# Side-chain changes in a minibinder against the spore protein SspI

The target, small acid-soluble spore protein SspI from the Terrabacteria group: MDINIRKYVLQNLNNANFDVVRNTIEDAISIQEEKVLPGLGVMFEVLWQRSDPNMKNTIINHIVEAVKS

The starting design, an 81-residue minibinder: MSREEVKEFIEELEEKRNFAKNNGLPEEIIEAFGDLIEFFKDLLKNGSDEEIESISYKFARLIRIISELLLEVLLEEKKNQ

The two are predicted to dock like this:
Amino acid sequence: MDINIRKYVLQNLNNANFDVVRNTIEDAISIQEEKVLPGLGVMFEVLWQRSDPNMKNTIINHIVEAVKS
Amino acid sequence: MSREEVKEFIEELEEKRNFAKNNGLPEEIIEAFGDLIEFFKDLLKNGSDEEIESISYKFARLIRIISELLLEVLLEEKKNQ
Repeated sequence: MDINIRKYVLQNLNNANFDVVRNTIEDAISIQEEKVLPGLGVMFEVLWQRSDPNMKNTIINHIVEAVKS
Repeated sequence: MSREEVKEFIEELEEKRNFAKNNGLPEEIIEAFGDLIEFFKDLLKNGSDEEIESISYKFARLIRIISELLLEVLLEEKKNQ
């Protein structure tokens, strides 16, 4: 798992939704290290690497929508 | 999520894993679904009701988003090869 998911998300966000998405990603990363969800990290890395800018925006928008609940 | 909802989510992951196998998607992705399936099976077997409820709801949303988009992207790439 060579991608730093946290860094990529932070670089592509502005302030309004930044804290919410950052906290969600940091929680996912922390749980992955402590309780292990290695499959999710692999899936996100592969998805991100194969996504053009429009798809990357779509991914971020969906993540933001998921945290609204 | 209830224990029954976690069991249903495991079935959903197994269906996505089978879909990936049947469409010749990369072995790395098939293994990633397997890792998630094993995590939730272990959580169901060994986790307390509180652990299951607090952990699985949050992760199920993230896993669905990422897995659905991933399968869509990879299948589209295969159609264009």

The site is a mostly helical, largely nonpolar surface of SspI that includes Leu40, Met43, Phe44, Val46 and Leu47. Around it lie the target's Lys35 to Gly39 segment, Arg50, and a helix carrying Ile59, His62 and Ala66. The binder covers this surface with its helices 2 and 4.

Every structure here is a computed model, and every gain, loss or tie is an estimate rather than a measurement. Each trial modifies the current lead, the best design so far, and is compared with it.

## The rim at target Val46 and Arg50

Trial 1 changes binder Ile29 to Val, and the ranking is about the same. In helix 2, the isoleucine rests against target Val46. Valine, a carbon smaller, only grazes it, while binder Glu77 gains packing against target Arg50. Close contact at position 29 seems to matter little. The starting design remains the current lead.

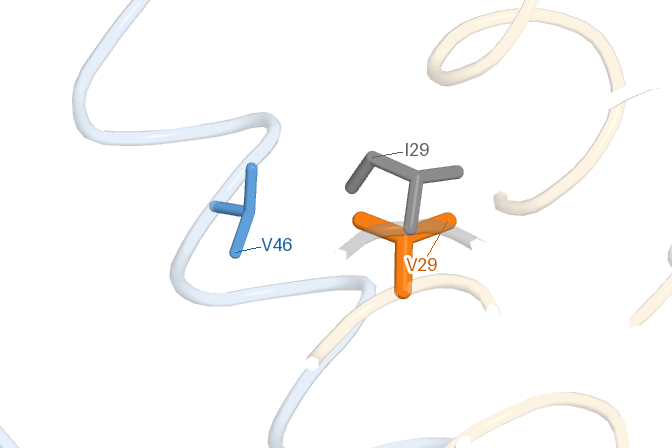
Binder Ile29 to Val, with the old side chain in gray, the new one in orange and target Val46 in blue. Each close-up shows one of several predicted models, with close polar atoms joined by dashes; a bond that most other predictions lack is treated as absent in the text.

In trial 2, binder Glu77 to Gln has a neutral predicted effect. The glutamate, on helix 4, forms a salt bridge with target Arg50. Glutamine gives up the charge but lies against that arginine and hydrogen-bonds to both its side chain and its backbone, which may be an even trade. The change is not kept.

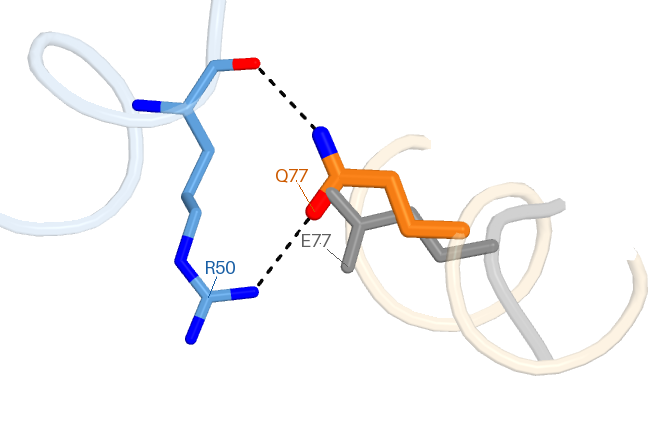
Binder Glu77 to Gln beside target Arg50.

## Around target Leu40 and Met43

Trial 3 takes binder Ile66 to Met, and predicted binding is much weaker. Ile66 reaches from helix 4 to target Leu40, Met43 and Phe44. The methionine variant cannot be placed reliably on the target, so its contacts are unknown. Since both residues are hydrophobic, shape is the likely issue: a long, flexible chain may fit poorly where a compact, branched one sits.

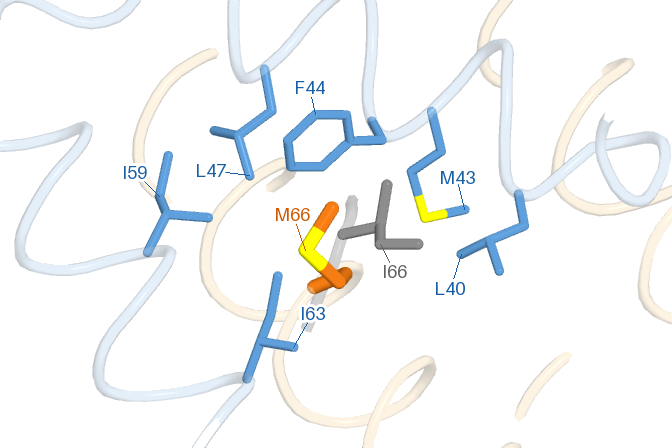
Binder Ile66 to Met among target Leu40, Met43, Phe44 and Ile63.

Trial 4 pairs binder Phe39 to Leu with Ile66 to Leu, and the design ranks lower. In the current lead, Phe39 on helix 2 meets target Lys35 and Val36, while Ile66 occupies the central nonpolar patch. No dependable model of the new complex emerges. Losing the aromatic ring, moving the branch point at position 66, or both could be responsible, and neither change is retained.

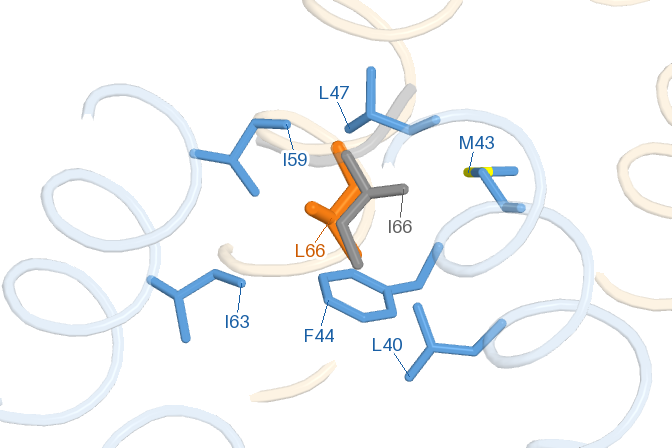
Binder Ile66 to Leu, shown with target Leu40, Met43, Phe44 and Ile63.

With binder Ala32 to Val in trial 5, the predicted effect is strongly negative. The alanine's methyl group tucks against target Gly39, Val42 and Met43, where helix 2 approaches closely. The variant's binding mode is uncertain, but valine's extra methyl groups probably find too little room there. Alanine stays.

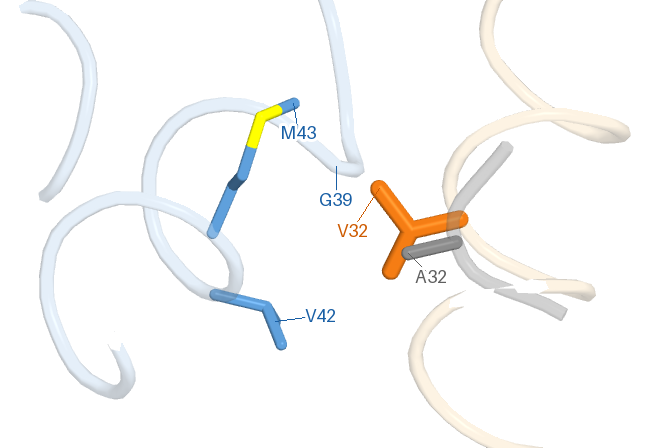
Binder Ala32 to Val opposite target Gly39, Val42 and Met43.

Trial 6 combines binder Phe40 to Leu with Leu62 to Ile, and it ranks much higher. On helix 4, Leu62 only brushes target Thr24, Ala28 and Leu40, whereas isoleucine settles against target Val67. Further along, binder Ile66 gains target Ile63, and binder Val73 and Glu77 both pack against target Arg50.

Binder position 40, in helix 2, has no consistent target contact with either side chain, so any contribution is presumably through the binder's own packing. The pair may seat helix 4 more snugly, though their shares cannot be separated. Both changes enter the current lead.

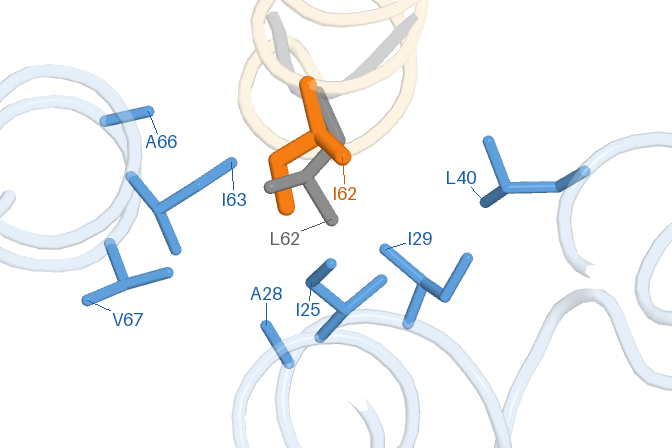
Binder Leu62 to Ile near target Ala28, Leu40, Ile63 and Val67.

## The flanks at target Val36 and Ala66

In trial 7, binder Leu36 to Asp comes with Ile65 to Val, and predicted binding is weaker. Leu36, in helix 2, lies against target Val36 and Met43 in the current lead. Aspartate instead contacts target Leu37 and Gly39, with a hydrogen bond to the Gly39 backbone. On helix 4, valine keeps Ile65's contact with target His62 but loses Ala66. Each change gives up nonpolar surface, a plausible cost, and both are dropped.

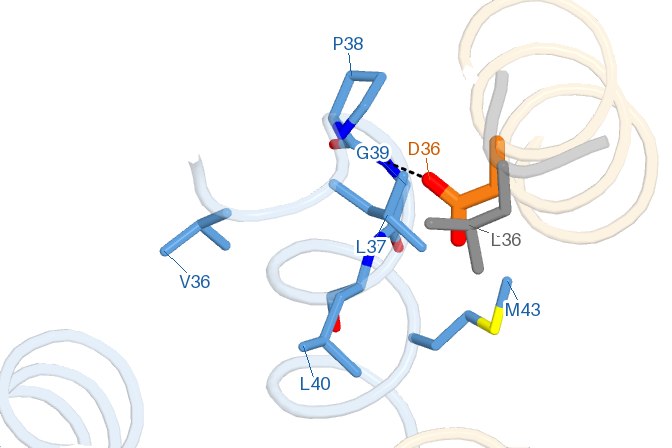
Binder Leu36 to Asp beside target Val36, Leu37, Gly39 and Met43.

Trial 8 joins binder Leu36 to Asp with Phe59 to Leu, and the predicted effect is negative. The aspartate makes the same exchange of contacts as before. Phe59, on helix 4, spans target Ile29, Glu33 and Val36, while leucine reaches target Ile29 and Leu37. Neither altered position now covers target Val36, which may contribute to the decline. The current lead stands.

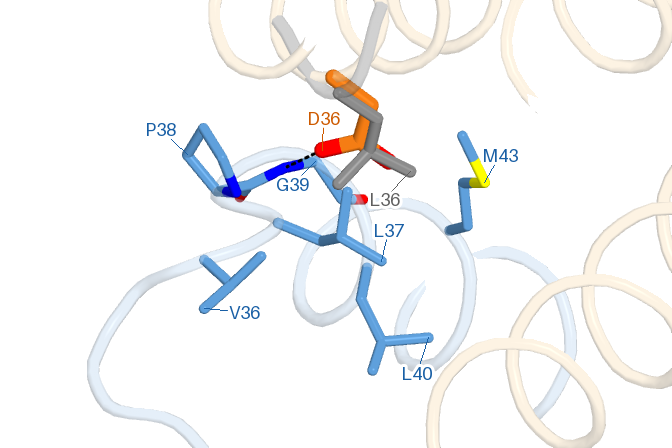
Binder Leu36 to Asp, with the target's Val36 to Leu40 segment and Met43.

Trial 9 makes binder Ile65 to Val alone, and the design ranks lower. The shorter side chain again holds target His62 and lets go of Ala66. Other contacts loosen as well: binder Leu36 loses target Met43, and binder Phe59 trades target Val36 for Leu37. Isoleucine's additional carbon appears to help position the binder as a whole, and Ile65 is retained.

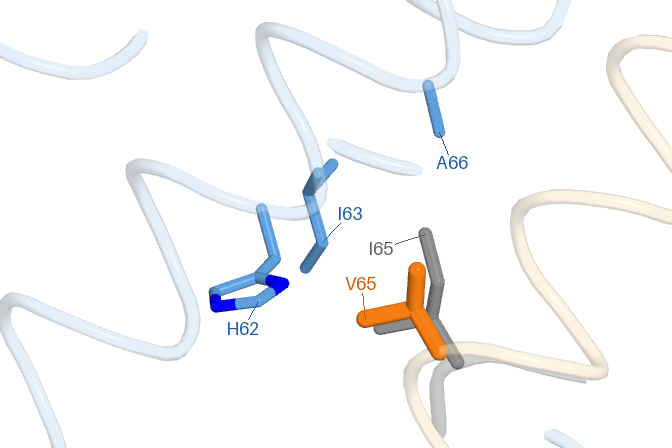
Binder Ile65 to Val next to target His62, Ile63 and Ala66.

For trial 10, the binder changes are Leu36 to Ala and Glu77 to Asp, and predicted binding is far weaker. Alanine touches target Leu37 and forms a backbone hydrogen bond with target Pro38, but leucine's contacts with Val36 and Met43 are gone. Binder Asp77 preserves the salt bridge to target Arg50 without the accompanying packing. Either shortening could account for the loss, and neither is kept.

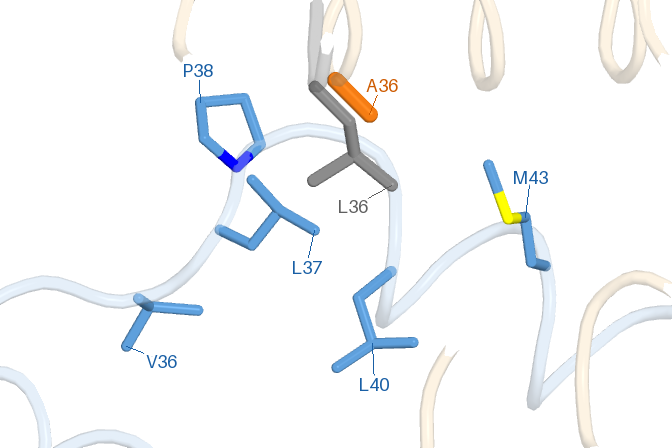
Binder Leu36 to Ala near target Val36, Leu37, Pro38 and Met43.

Binder Leu36 to Asp, by itself in trial 11, ranks much lower. Once more the side chain leaves target Val36 and Met43 for Leu37 and Gly39, and binder Ile66 also loses target Leu40. The hydrogen bond to the Gly39 backbone probably cannot repay the lost hydrophobic packing and the cost of partly burying a charge. The contacts do not explain why the drop is larger than in trials 7 and 8, which contain the same change. Leucine stays.

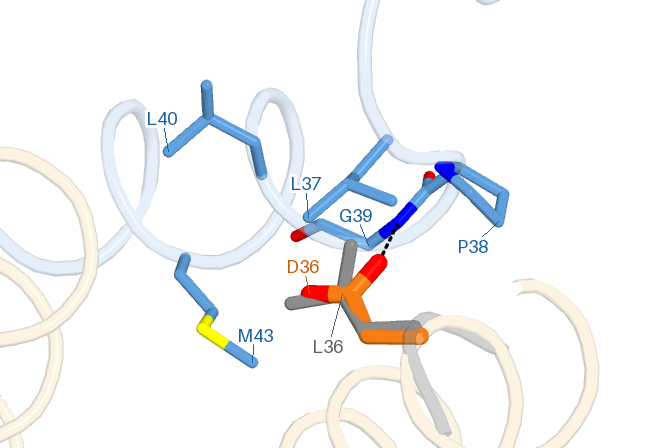
Binder Leu36 to Asp by target Leu37, Pro38, Gly39 and Met43, with the old binder laid onto the new pose.

Trial 12 changes binder Lys58 to Tyr and Phe59 to Leu, with a strongly negative predicted effect. Lys58, in helix 4, lies against target Val67 and hydrogen-bonds to its backbone. Tyrosine touches target Ala66 and Val67 but lacks that bond. Next door, leucine contacts only target Leu37, in place of the ring's Ile29, Glu33 and Val36. Both designs with Leu59 fall behind, although neither isolates it. The pair is discarded.

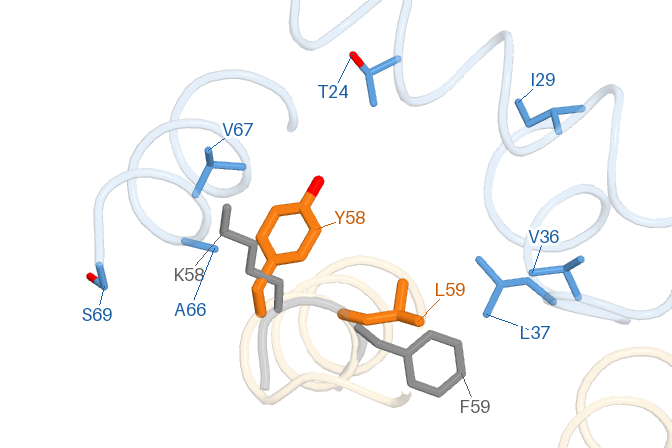
Binder Lys58 to Tyr and Phe59 to Leu amid target Ile29, Val36, Leu37, Ala66 and Val67.

## Along target Met43, Val46 and Leu47

In trial 13, binder Phe33 to Arg makes predicted binding much weaker. The helix 2 phenylalanine sits against target Met43, and aromatic rings generally pair well with methionine. The arginine variant has no trustworthy docked arrangement. A charged group is likely a poor match for this nonpolar spot, and Phe33 remains.

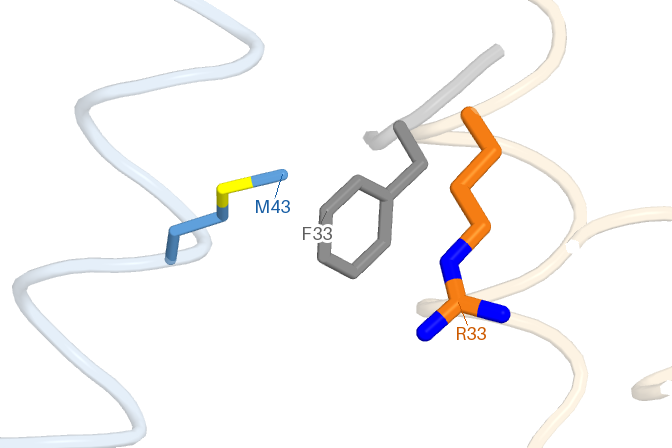
Binder Phe33 to Arg at target Met43, with the variant laid onto the earlier design's pose.

Trial 14 introduces binder Leu69 to Arg and Leu74 to Thr, both on helix 4, and ranks far lower. Arginine keeps leucine's contacts with target Leu47 and Ile59, adds Met55 and hydrogen-bonds to His62. Threonine still touches target Arg50. However, the binder shifts, its Phe59 losing target Val36 and its Ile66 losing target Leu40. Accommodating the more polar pair may disturb packing across the site. Neither change goes forward.

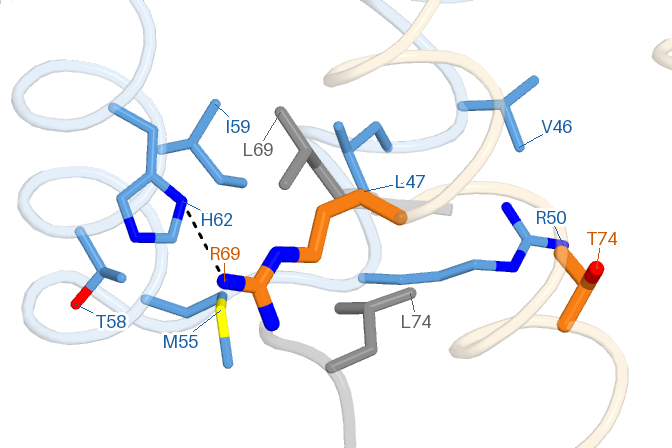
Binder Leu69 to Arg and Leu74 to Thr, with target Leu47, Arg50, Met55, Ile59 and His62.

Trial 15 takes binder Leu70 to Phe, and the predicted effect is large and negative. This helix 4 leucine nestles among target Met43, Val46 and Leu47. With phenylalanine, the complex is too uncertain for contacts to be assigned. Hydrophobicity alone seems insufficient here, perhaps because the rigid ring is too bulky. The current lead is unchanged.

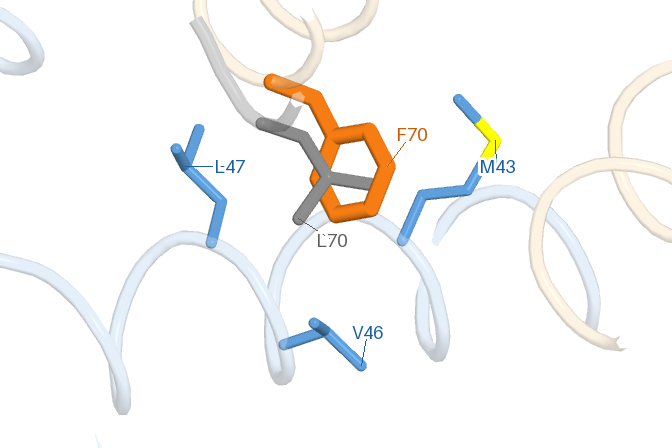
Binder Leu70 to Phe facing target Met43, Val46 and Leu47.

Binder Ile65 to Gln and Leu70 to Lys make up trial 16, and predicted binding is far weaker. In the current lead, Ile65 covers target His62 and Ala66, and Leu70 covers target Met43, Val46 and Leu47. The variant yields no reliable placement. Polar side chains plausibly suit these surfaces poorly, though the loss cannot be assigned to either one. Both are set aside.

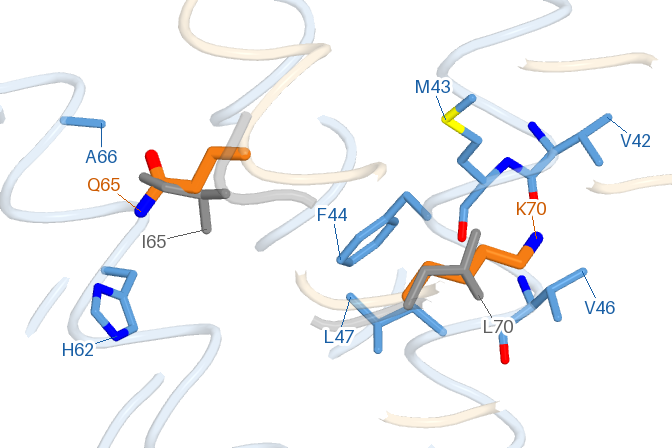
Binder Leu70 to Lys and Ile65 to Gln near target Met43, Val46, Leu47, His62 and Ala66, with the variant laid onto the earlier design's pose.

## The edge from target Glu33 to Gly39

Trial 17 changes binder Asp35 to Ile, and the design ranks higher. In the current lead this helix 2 aspartate has no persistent partner on the target. Isoleucine rests on target Gly39, where the absence of a side chain leaves backbone for a nonpolar group to cover. Binder Phe39 moves from target Lys35 to Glu33, binder Ile55 also reaches Glu33, and binder Ile66 adds target Ile25. The broader packing likely explains the gain, and Ile35 joins the current lead.

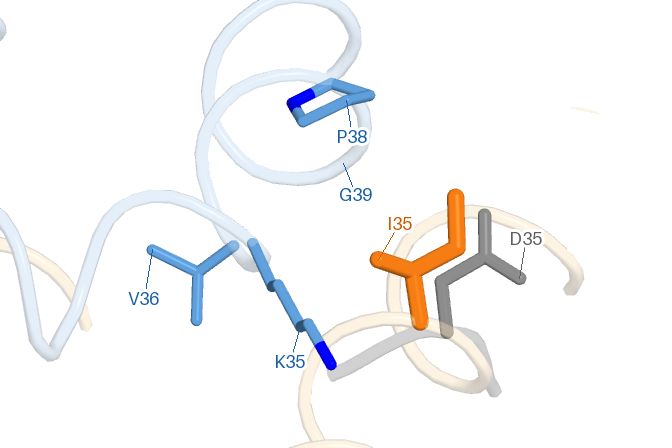
Binder Asp35 to Ile beside target Lys35, Val36, Pro38 and Gly39.

With binder Glu53 to Ser in trial 18, predicted binding is stronger. Position 53 lies in helix 3, and neither side chain makes lasting contact with the target. Nearby, binder Ser56 in the loop gains a hydrogen bond to target Glu33. The effect is presumably indirect: serine may let the loop settle differently, or removing a negative charge may ease the approach to that glutamate. The change is carried forward.

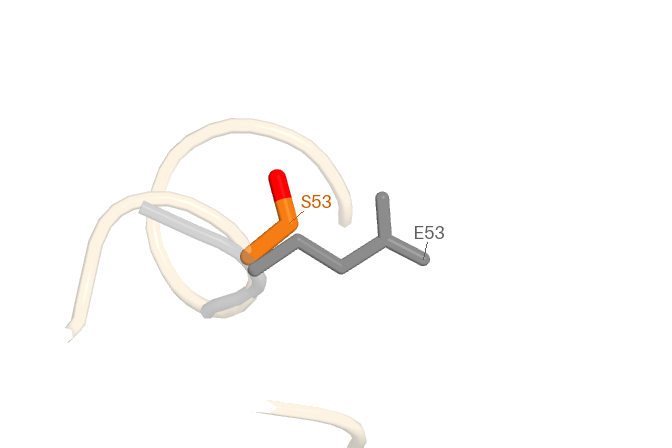
Binder Glu53 to Ser, with no target residue close enough to be drawn.

## The interface as a whole

The best design is the one from trial 18, carrying Asp35 to Ile, Phe40 to Leu, Glu53 to Ser and Leu62 to Ile. It ranks far higher than the start, and its interface is predicted with confidence.

Its sequence: MSREEVKEFIEELEEKRNFAKNNGLPEEIIEAFGILIEFLKDLLKNGSDEEISSISYKFARIIRIISELLLEVLLEEKKNQ

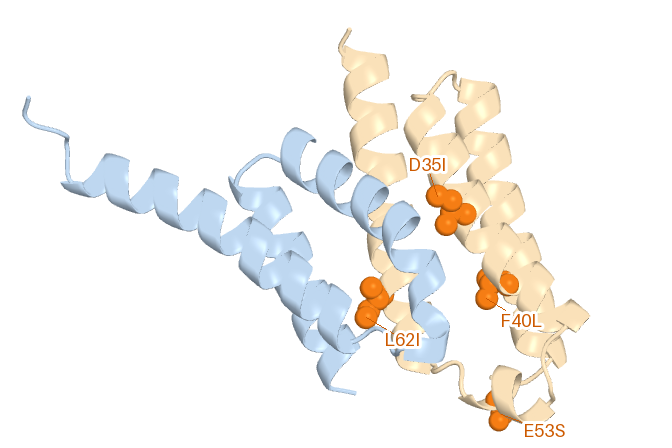
The whole final complex, with the target in pale blue, the binder in pale orange and side chains that differ from the start as orange spheres.

The predictions favor a closely fitted hydrophobic face around target Met43. On binder helix 2, that means a small Ala32, an aromatic Phe33, a full-length Leu36 and a nonpolar Ile35 over target Gly39. On helix 4, they favor branched aliphatic residues: Ile65 by target His62, Ile66 against target Leu40, Met43 and Phe44, and Leu70 against target Met43, Val46 and Leu47. Binder Leu40 and Ile62 are supported as a pair, and the case for keeping binder Phe39, Lys58, Phe59, Leu69 and Leu74 also rests on combined changes.

Polar groups fare best at the margins, where binder Glu77 or Gln77 meets target Arg50, and binder Ser53 accompanies a loop hydrogen bond to target Glu33. Binder position 29 accepts either isoleucine or valine. The predictions argue against arginine at binder position 33, aspartate at 36, extra bulk at 32 or 70, methionine at 66 and a shorter side chain at 65. In these models, a new hydrogen bond does not make up for losing packing at the centre of the site.